Designing a minibinder against a bacterial N-acetylmuramoyl-L-alanine amidase

Our target is this amidase sequence: MKVAVIIGHSETSKGARNSSYDVSEFDFNQKLAHDIEHNFWKLNPEDEIIVVYRENGYKNLPQEINELNPDLIVSLHCNAFDTEAFGCEMLYYYKSEKSKEVARLFQNHLVQRLDNRDRGIKSRTVEDRGGYLLRYTKAPCIICEPFFIDNDDDFLRADECFLNGDLTRWFCEAIDLSLKYLKGHRMITINFNVRKENE

Our starting binder has 87 residues: MKLSFEELKDFISKNKDKIDEDGKRALVSMARRLRDGDDDDDEDYIWIIVVFKKNEILKEIWKKYEKLPNTKEEKDAMTEVVKKIVR

Computed backbone of the complex, before any changes:
């Protein structure tokens, strides 16, 4: 199976940042995405990670992702608000049951591992933040916001887990859990078709 | 100029209770993006525009902000003030 790991924002428009440590959303998630790609084979040598940059803008991103024909799409972001908000959340398109389950798998795993506030999984319409990507990608797609980058304590916890390799491993584990879910769903469909034909 | 900036701060402070959490997040995000010069082809900007179209207080804040000279120093100051006001 093929997983597209999208780095949120871009080199020229880096998203939110932590002012104290001068780390942008794009810079953090660029490093995380490549670490995921480099380490995923340790859990799952048969499935591949493709790191995706926003080369041609956000408007074109869903079409470019769809041309890769991924089985799962994971968009890496960081949350931000007023420097005091904190916690983990995952976003999914409100009509996608598969994306909802992937969001739940990621949320439960990362909340436990980071020991962060559980902000829940959030459904998105096309007009909501991130909804365009979620709506116009064909494969199951989630947006990950595991911490608030503008909250120093939330950032430092996540950054320490990144530097020691734990955050990368936890993302790889969440991806692997999601691929197992998606493979099991495909096997159930095949079994129904075979039984129906034999009757 | 400075009076206009103080008037904008006062307007936000007096009306923050009429702005829901989604609107407060959009206001902070807009101020940050204007400070940093972020690309309009971005999911945050698209969302901010939708939120601002639906909220009359946010529309008025935007109209007042557009009348300011908006130097880099003023954008930095506005971002930090907006973060504190919306808490």

The site is mostly loops. Binder helix 2 lies against target F81, while an acidic binder stretch, D41 to E43, meets target H9, R54, Y58 and H77. Helix 3 runs past target E127 to R129, and the binder's tail reaches target D82 to E84.

Structures and outcomes alike are inferred from computed models of the interface, not measured. Each candidate is made from the best design so far, the parent sequence, and every swap is in the binder.

Candidate 1. With E21V+V28I+D42E, the binder is predicted to hold the target far less firmly. In the parent sequence, D42 hydrogen-bonds to target H9 and forms a salt bridge with R54, V28 rests on target F81, and E21 grazes target R119. The longer glutamate may misplace the charge at 42, but the candidate cannot be placed reliably, so we cannot assign blame.

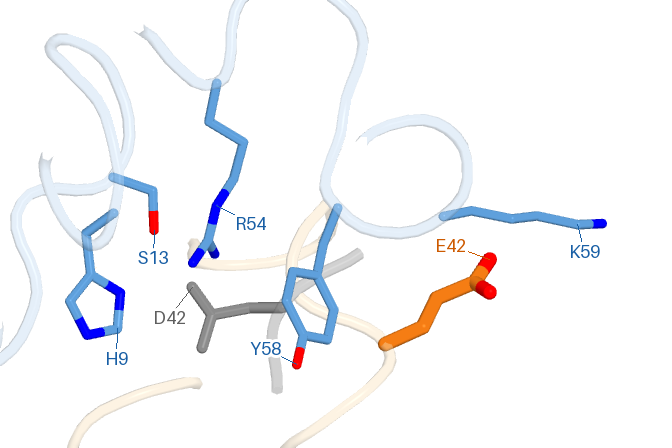
D42E near target H9, R54 and Y58, with the old side chain gray, the new one orange and target residues blue. Here and below, any dashes link polar atoms that lie close in one sampled model; only those that persist from model to model count as bonds in the text.

Candidate 2. On this prediction, I46M+D76E would make binding stronger. Where I46 touches only target Y58, M46 also reaches K59 and Y132, suggesting that a longer, flexible side chain suits this aromatic patch. Position 76 has no lasting contact before or after, while binder R32 gains a salt bridge to target D150. Neither swap is tested alone, and both enter the parent sequence.

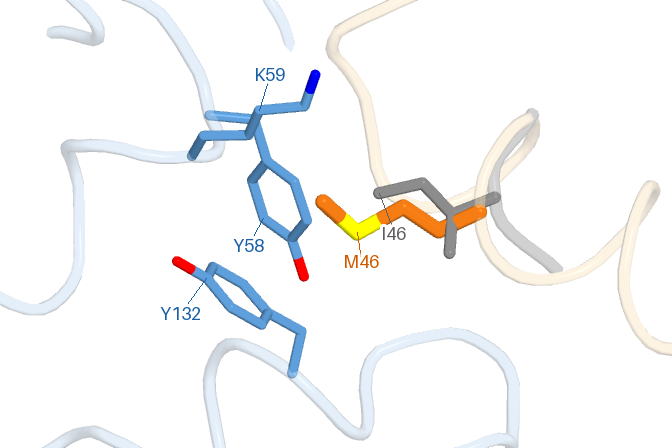
I46M beside target Y58, K59 and Y132.

Candidate 3. Variant E21N+E43L behaves in the model as a severely compromised binder. E21 has no stable partner, but E43 pairs with target R54 and hydrogen-bonds to H77. Leucine can do neither, which is the likelier explanation, although no trustworthy arrangement of the complex emerges to confirm it.

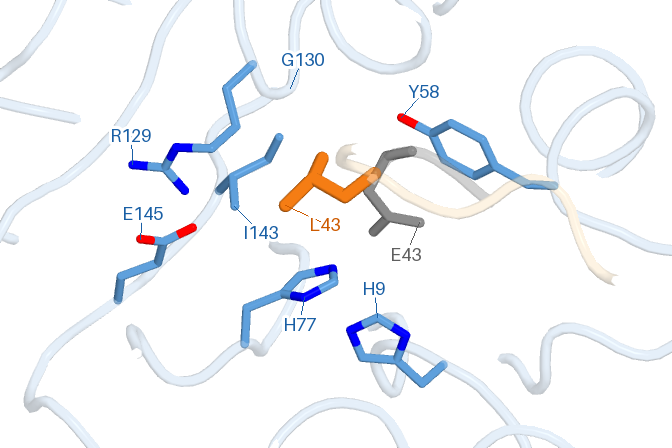
E43L among target H9, Y58, H77 and R129.

Candidate 4. In terms of predicted binding, E21N+R32F+D41L is a long step backward from the parent sequence. Binder D41 ordinarily hydrogen-bonds to the backbone of target Y58 and K59, while R32 engages target D150 and the F81 backbone. Hydrophobic side chains cannot supply those bonds. Either loss could matter, and the new binding geometry is too uncertain to read.

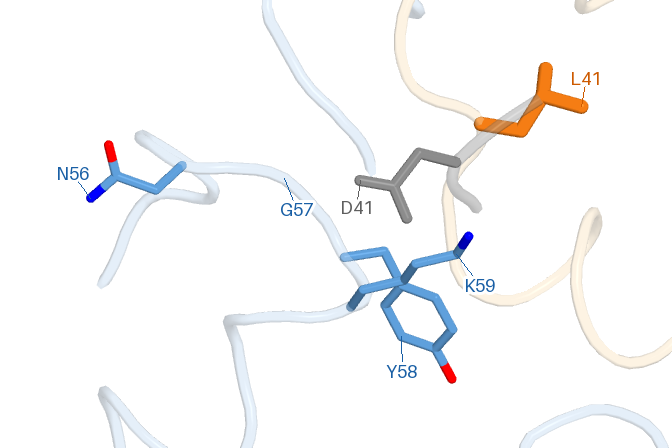
D41L next to target N56, G57, Y58 and K59.

Candidate 5. If the binder undergoes R32Q+R87A, its complex with the target is expected to form less readily. Q32 gives up the bridge to target D150 and merely brushes F81. A87 loses the bridge to target E84 and hydrogen bonds to T83 and the D82 backbone. Binder D44 gains a bridge to target R129, apparently too little to replace long, positive side chains facing acidic loops.

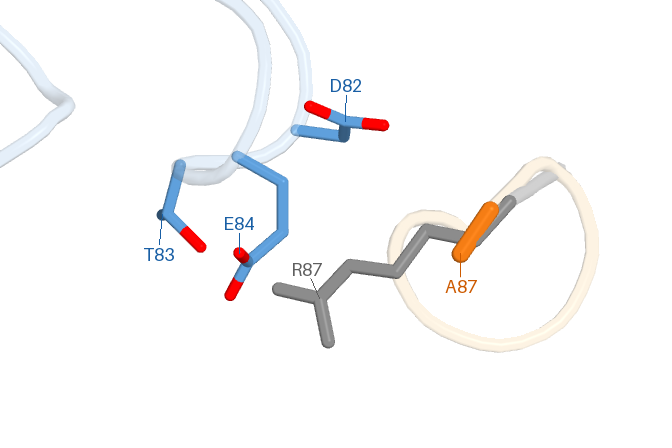
R87A alongside target D82, T83 and E84.

Candidate 6. Against this target, the R25Q+K83I+V86I variant is a better predicted binder than the parent sequence. Q25 keeps the hydrogen bonds to target N79 and the A80 backbone while removing a positive charge near target R119 and R129, plausibly easing repulsion. Position 83 shifts from target T83 to D82, I86 stays on target F81, and binder D44 gains the bridge to R129. The swaps share the credit, and all carry forward.

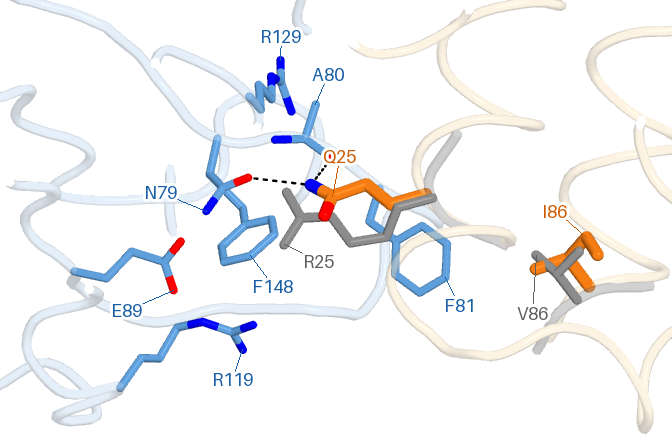
R25Q+V86I with target N79, A80, F81, R119 and R129.

Candidate 7. With F11Y+E21D, the modelled binder holds the target about as firmly. Neither position makes a persistent target contact before or after, which probably explains why these conservative swaps are tolerated. The parent sequence stays as it is.

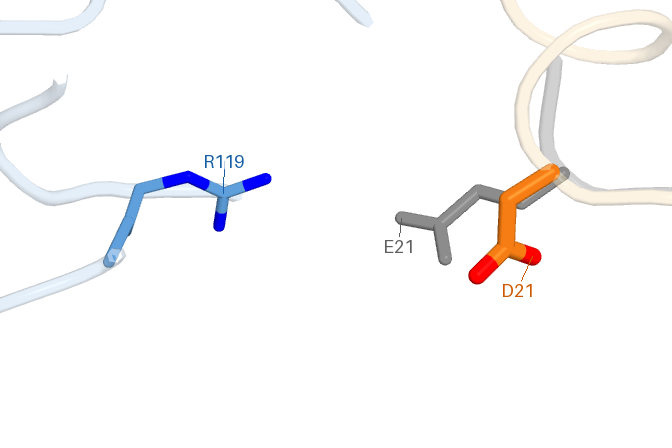
E21D and target R119.

Candidate 8. On this prediction, R35H+D41P+I83S would make binding much weaker. P41 only skims target Y58, losing the hydrogen bonds to that stretch of backbone; proline has no carboxylate and also constrains the loop. S83 leaves target D82, and binder Q25 and R32 lose hydrogen bonds too. H35 removes a like-charge approach to target R17, but any benefit seems overwhelmed.

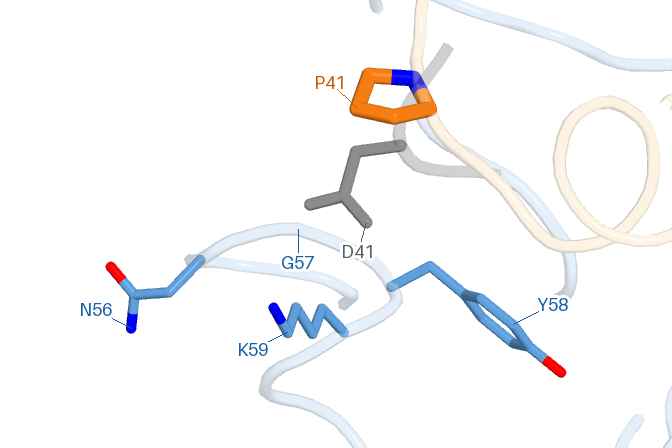
D41P beside target N56, G57, Y58 and K59.

Candidate 9. Variant V28M+D39Y+E43A is computed to be a badly compromised binder. A43 still touches target Y58 but loses R54, H77 and H9, again suggesting that this polar pocket favors glutamate. Y39 drops the backbone hydrogen bond to target S13, which binder D38 now engages. M28 remains on target F81, though nearby Q25 loses its hydrogen bonds, so several causes are possible.

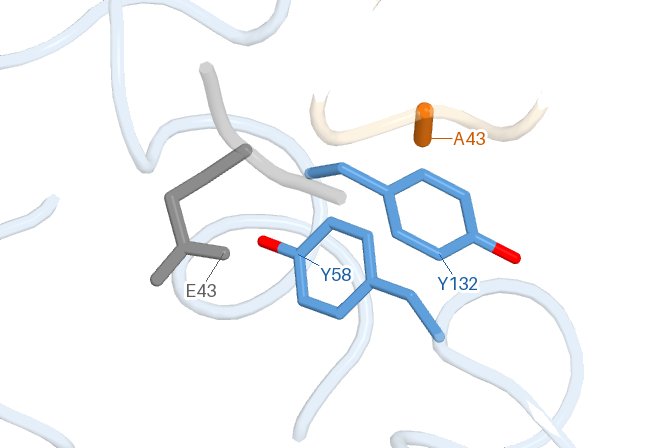
E43A with target Y58 and Y132, the old binder laid onto the new pose.

Candidate 10. For computed binding, Q25R+R32M+V50R is a large step backward. R25 returns a positive charge to the neighborhood of target R119 and R129, and M32 forfeits the bonds to target D150 and the F81 backbone. R50 stays on target E127 and adds a hydrogen bond to the V126 backbone. Renewed repulsion and a lost salt bridge may outweigh that addition.

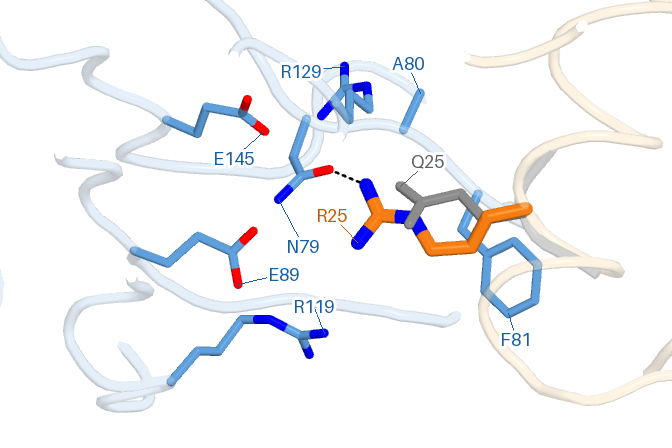
Q25R among target N79, F81, R119 and R129.

Candidate 11. If the binder takes on E21Y+V28I+I83D, the complex is predicted to form far less readily. Y21 gains contact with target F81 and I28 retains it, yet binder Q25 loses its hydrogen bond to N79, and R32 its bond to the F81 backbone. Added bulk may displace helix 2. Meanwhile D83 loses touch with target D82, perhaps because the acids repel.

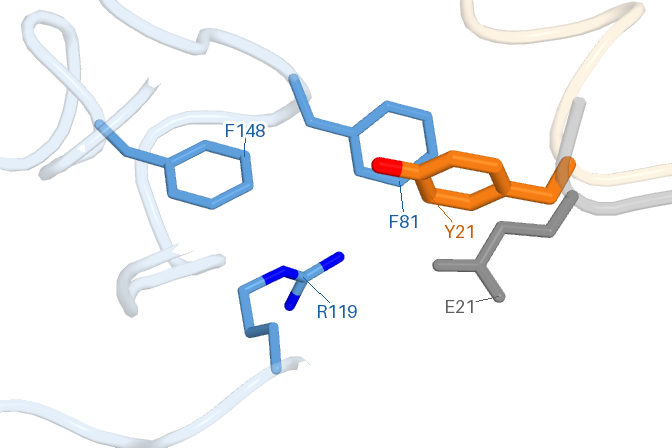
E21Y near target F81, R119 and F148.

Candidate 12. For this target, the D44A+E76D variant is predicted to be a far worse binder than the parent sequence. A44 loses the salt bridge to target R129. E76, which had no partner when introduced, bridges to target R17 in the current parent sequence, and the shorter aspartate does not. Binder Q25 also moves from target F81 toward R129. The bridges appear valuable, though we cannot separate their contributions.

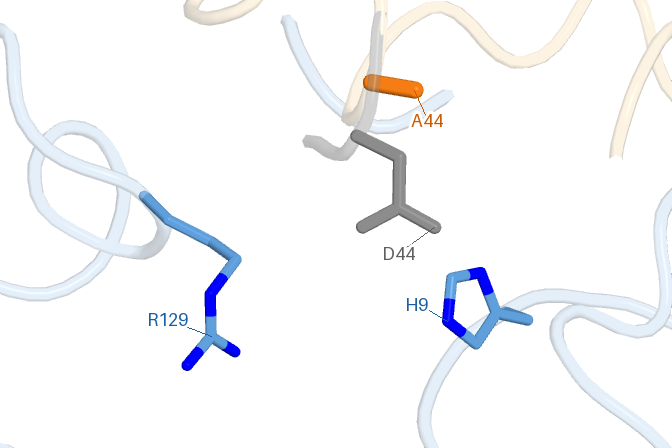
D44A with target H9 and R129.

Candidate 13. With D42H+E43Q+E76K, the binder is expected to hold the target much less firmly. The swaps remove the acids paired with target R54 and put a positive charge where E76 meets target R17. Lost charge complementarity is a reasonable inference, but the model finds no dependable placement from which to read new contacts.

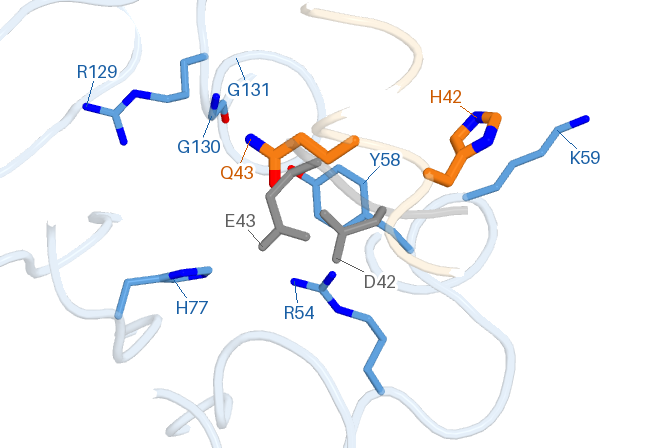
D42H+E43Q among target R54, Y58, H77 and R129.

Candidate 14. On this prediction, K24V+V28F would make binding far weaker. Both positions still lie against target F81, but binder Q25 loses its hydrogen bonds to target N79 and A80, and R32 its close packing against D150. A bulky ring at 28, or a short, branched side chain at 24, may change how helix 2 sits.

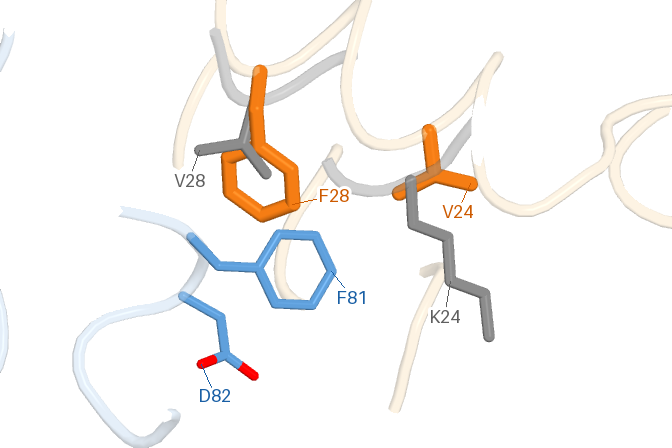
K24V+V28F beside target F81 and D82.

Candidate 15. Variant V50I+V81A behaves in the model as roughly equivalent to the parent sequence. I50 leans on target E127 just as valine does, and binder position 81 has no lasting target contact in either form. The extra carbon at 50 seems to add nothing, and neither swap is kept.

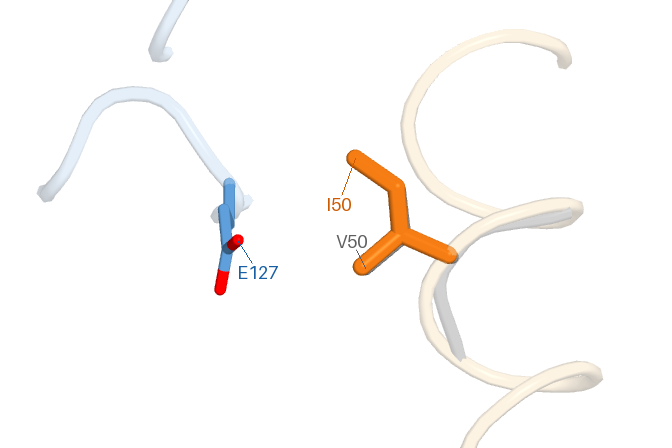
V50I next to target E127.

The best design overall is candidate 6, which carries R25Q+I46M+D76E+K83I+V86I relative to the start. It is predicted to bind far better than the starting binder, with a confidently modelled interface.

Here is its sequence: MKLSFEELKDFISKNKDKIDEDGKQALVSMARRLRDGDDDDDEDYMWIIVVFKKNEILKEIWKKYEKLPNTKEEKEAMTEVVIKIIR

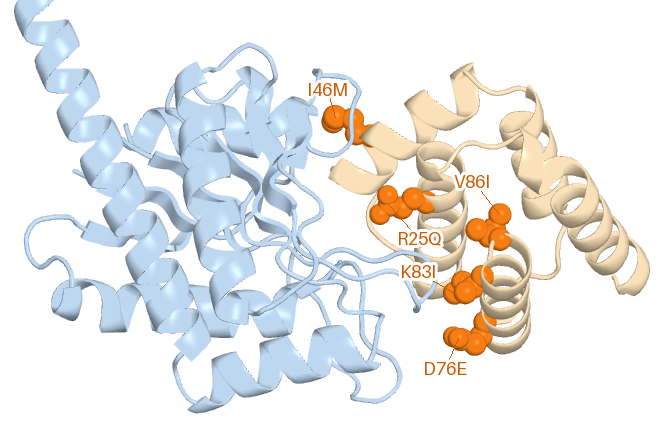
The final complex, with the target pale blue, the binder pale orange and side chains that differ from the start as orange spheres.

So what does this target want? Because the swaps always come in groups, our answers for single positions are inferences. The predictions favor acids on the binder's central stretch: D41 against the backbone of target Y58 and K59, D42 and E43 at target R54 and the histidines, and D44 at target R129. They also favor the reach of binder E76 toward target R17, and arginines at binder 32 and 87 facing target D150 and E84.

Around target F81, the favored binder has a neutral hydrogen-bonding Q25, with K24, a compact V28 and I86 supplying the packing. Flexible M46 suits target Y58 and Y132, and I83 rests on target D82.

The predictions argue against removing the central acids or those arginines, placing positive charge near target R119 and R129, or crowding target F81. Added contact there can come with the loss of neighboring hydrogen bonds, so judge each swap by the whole predicted interface.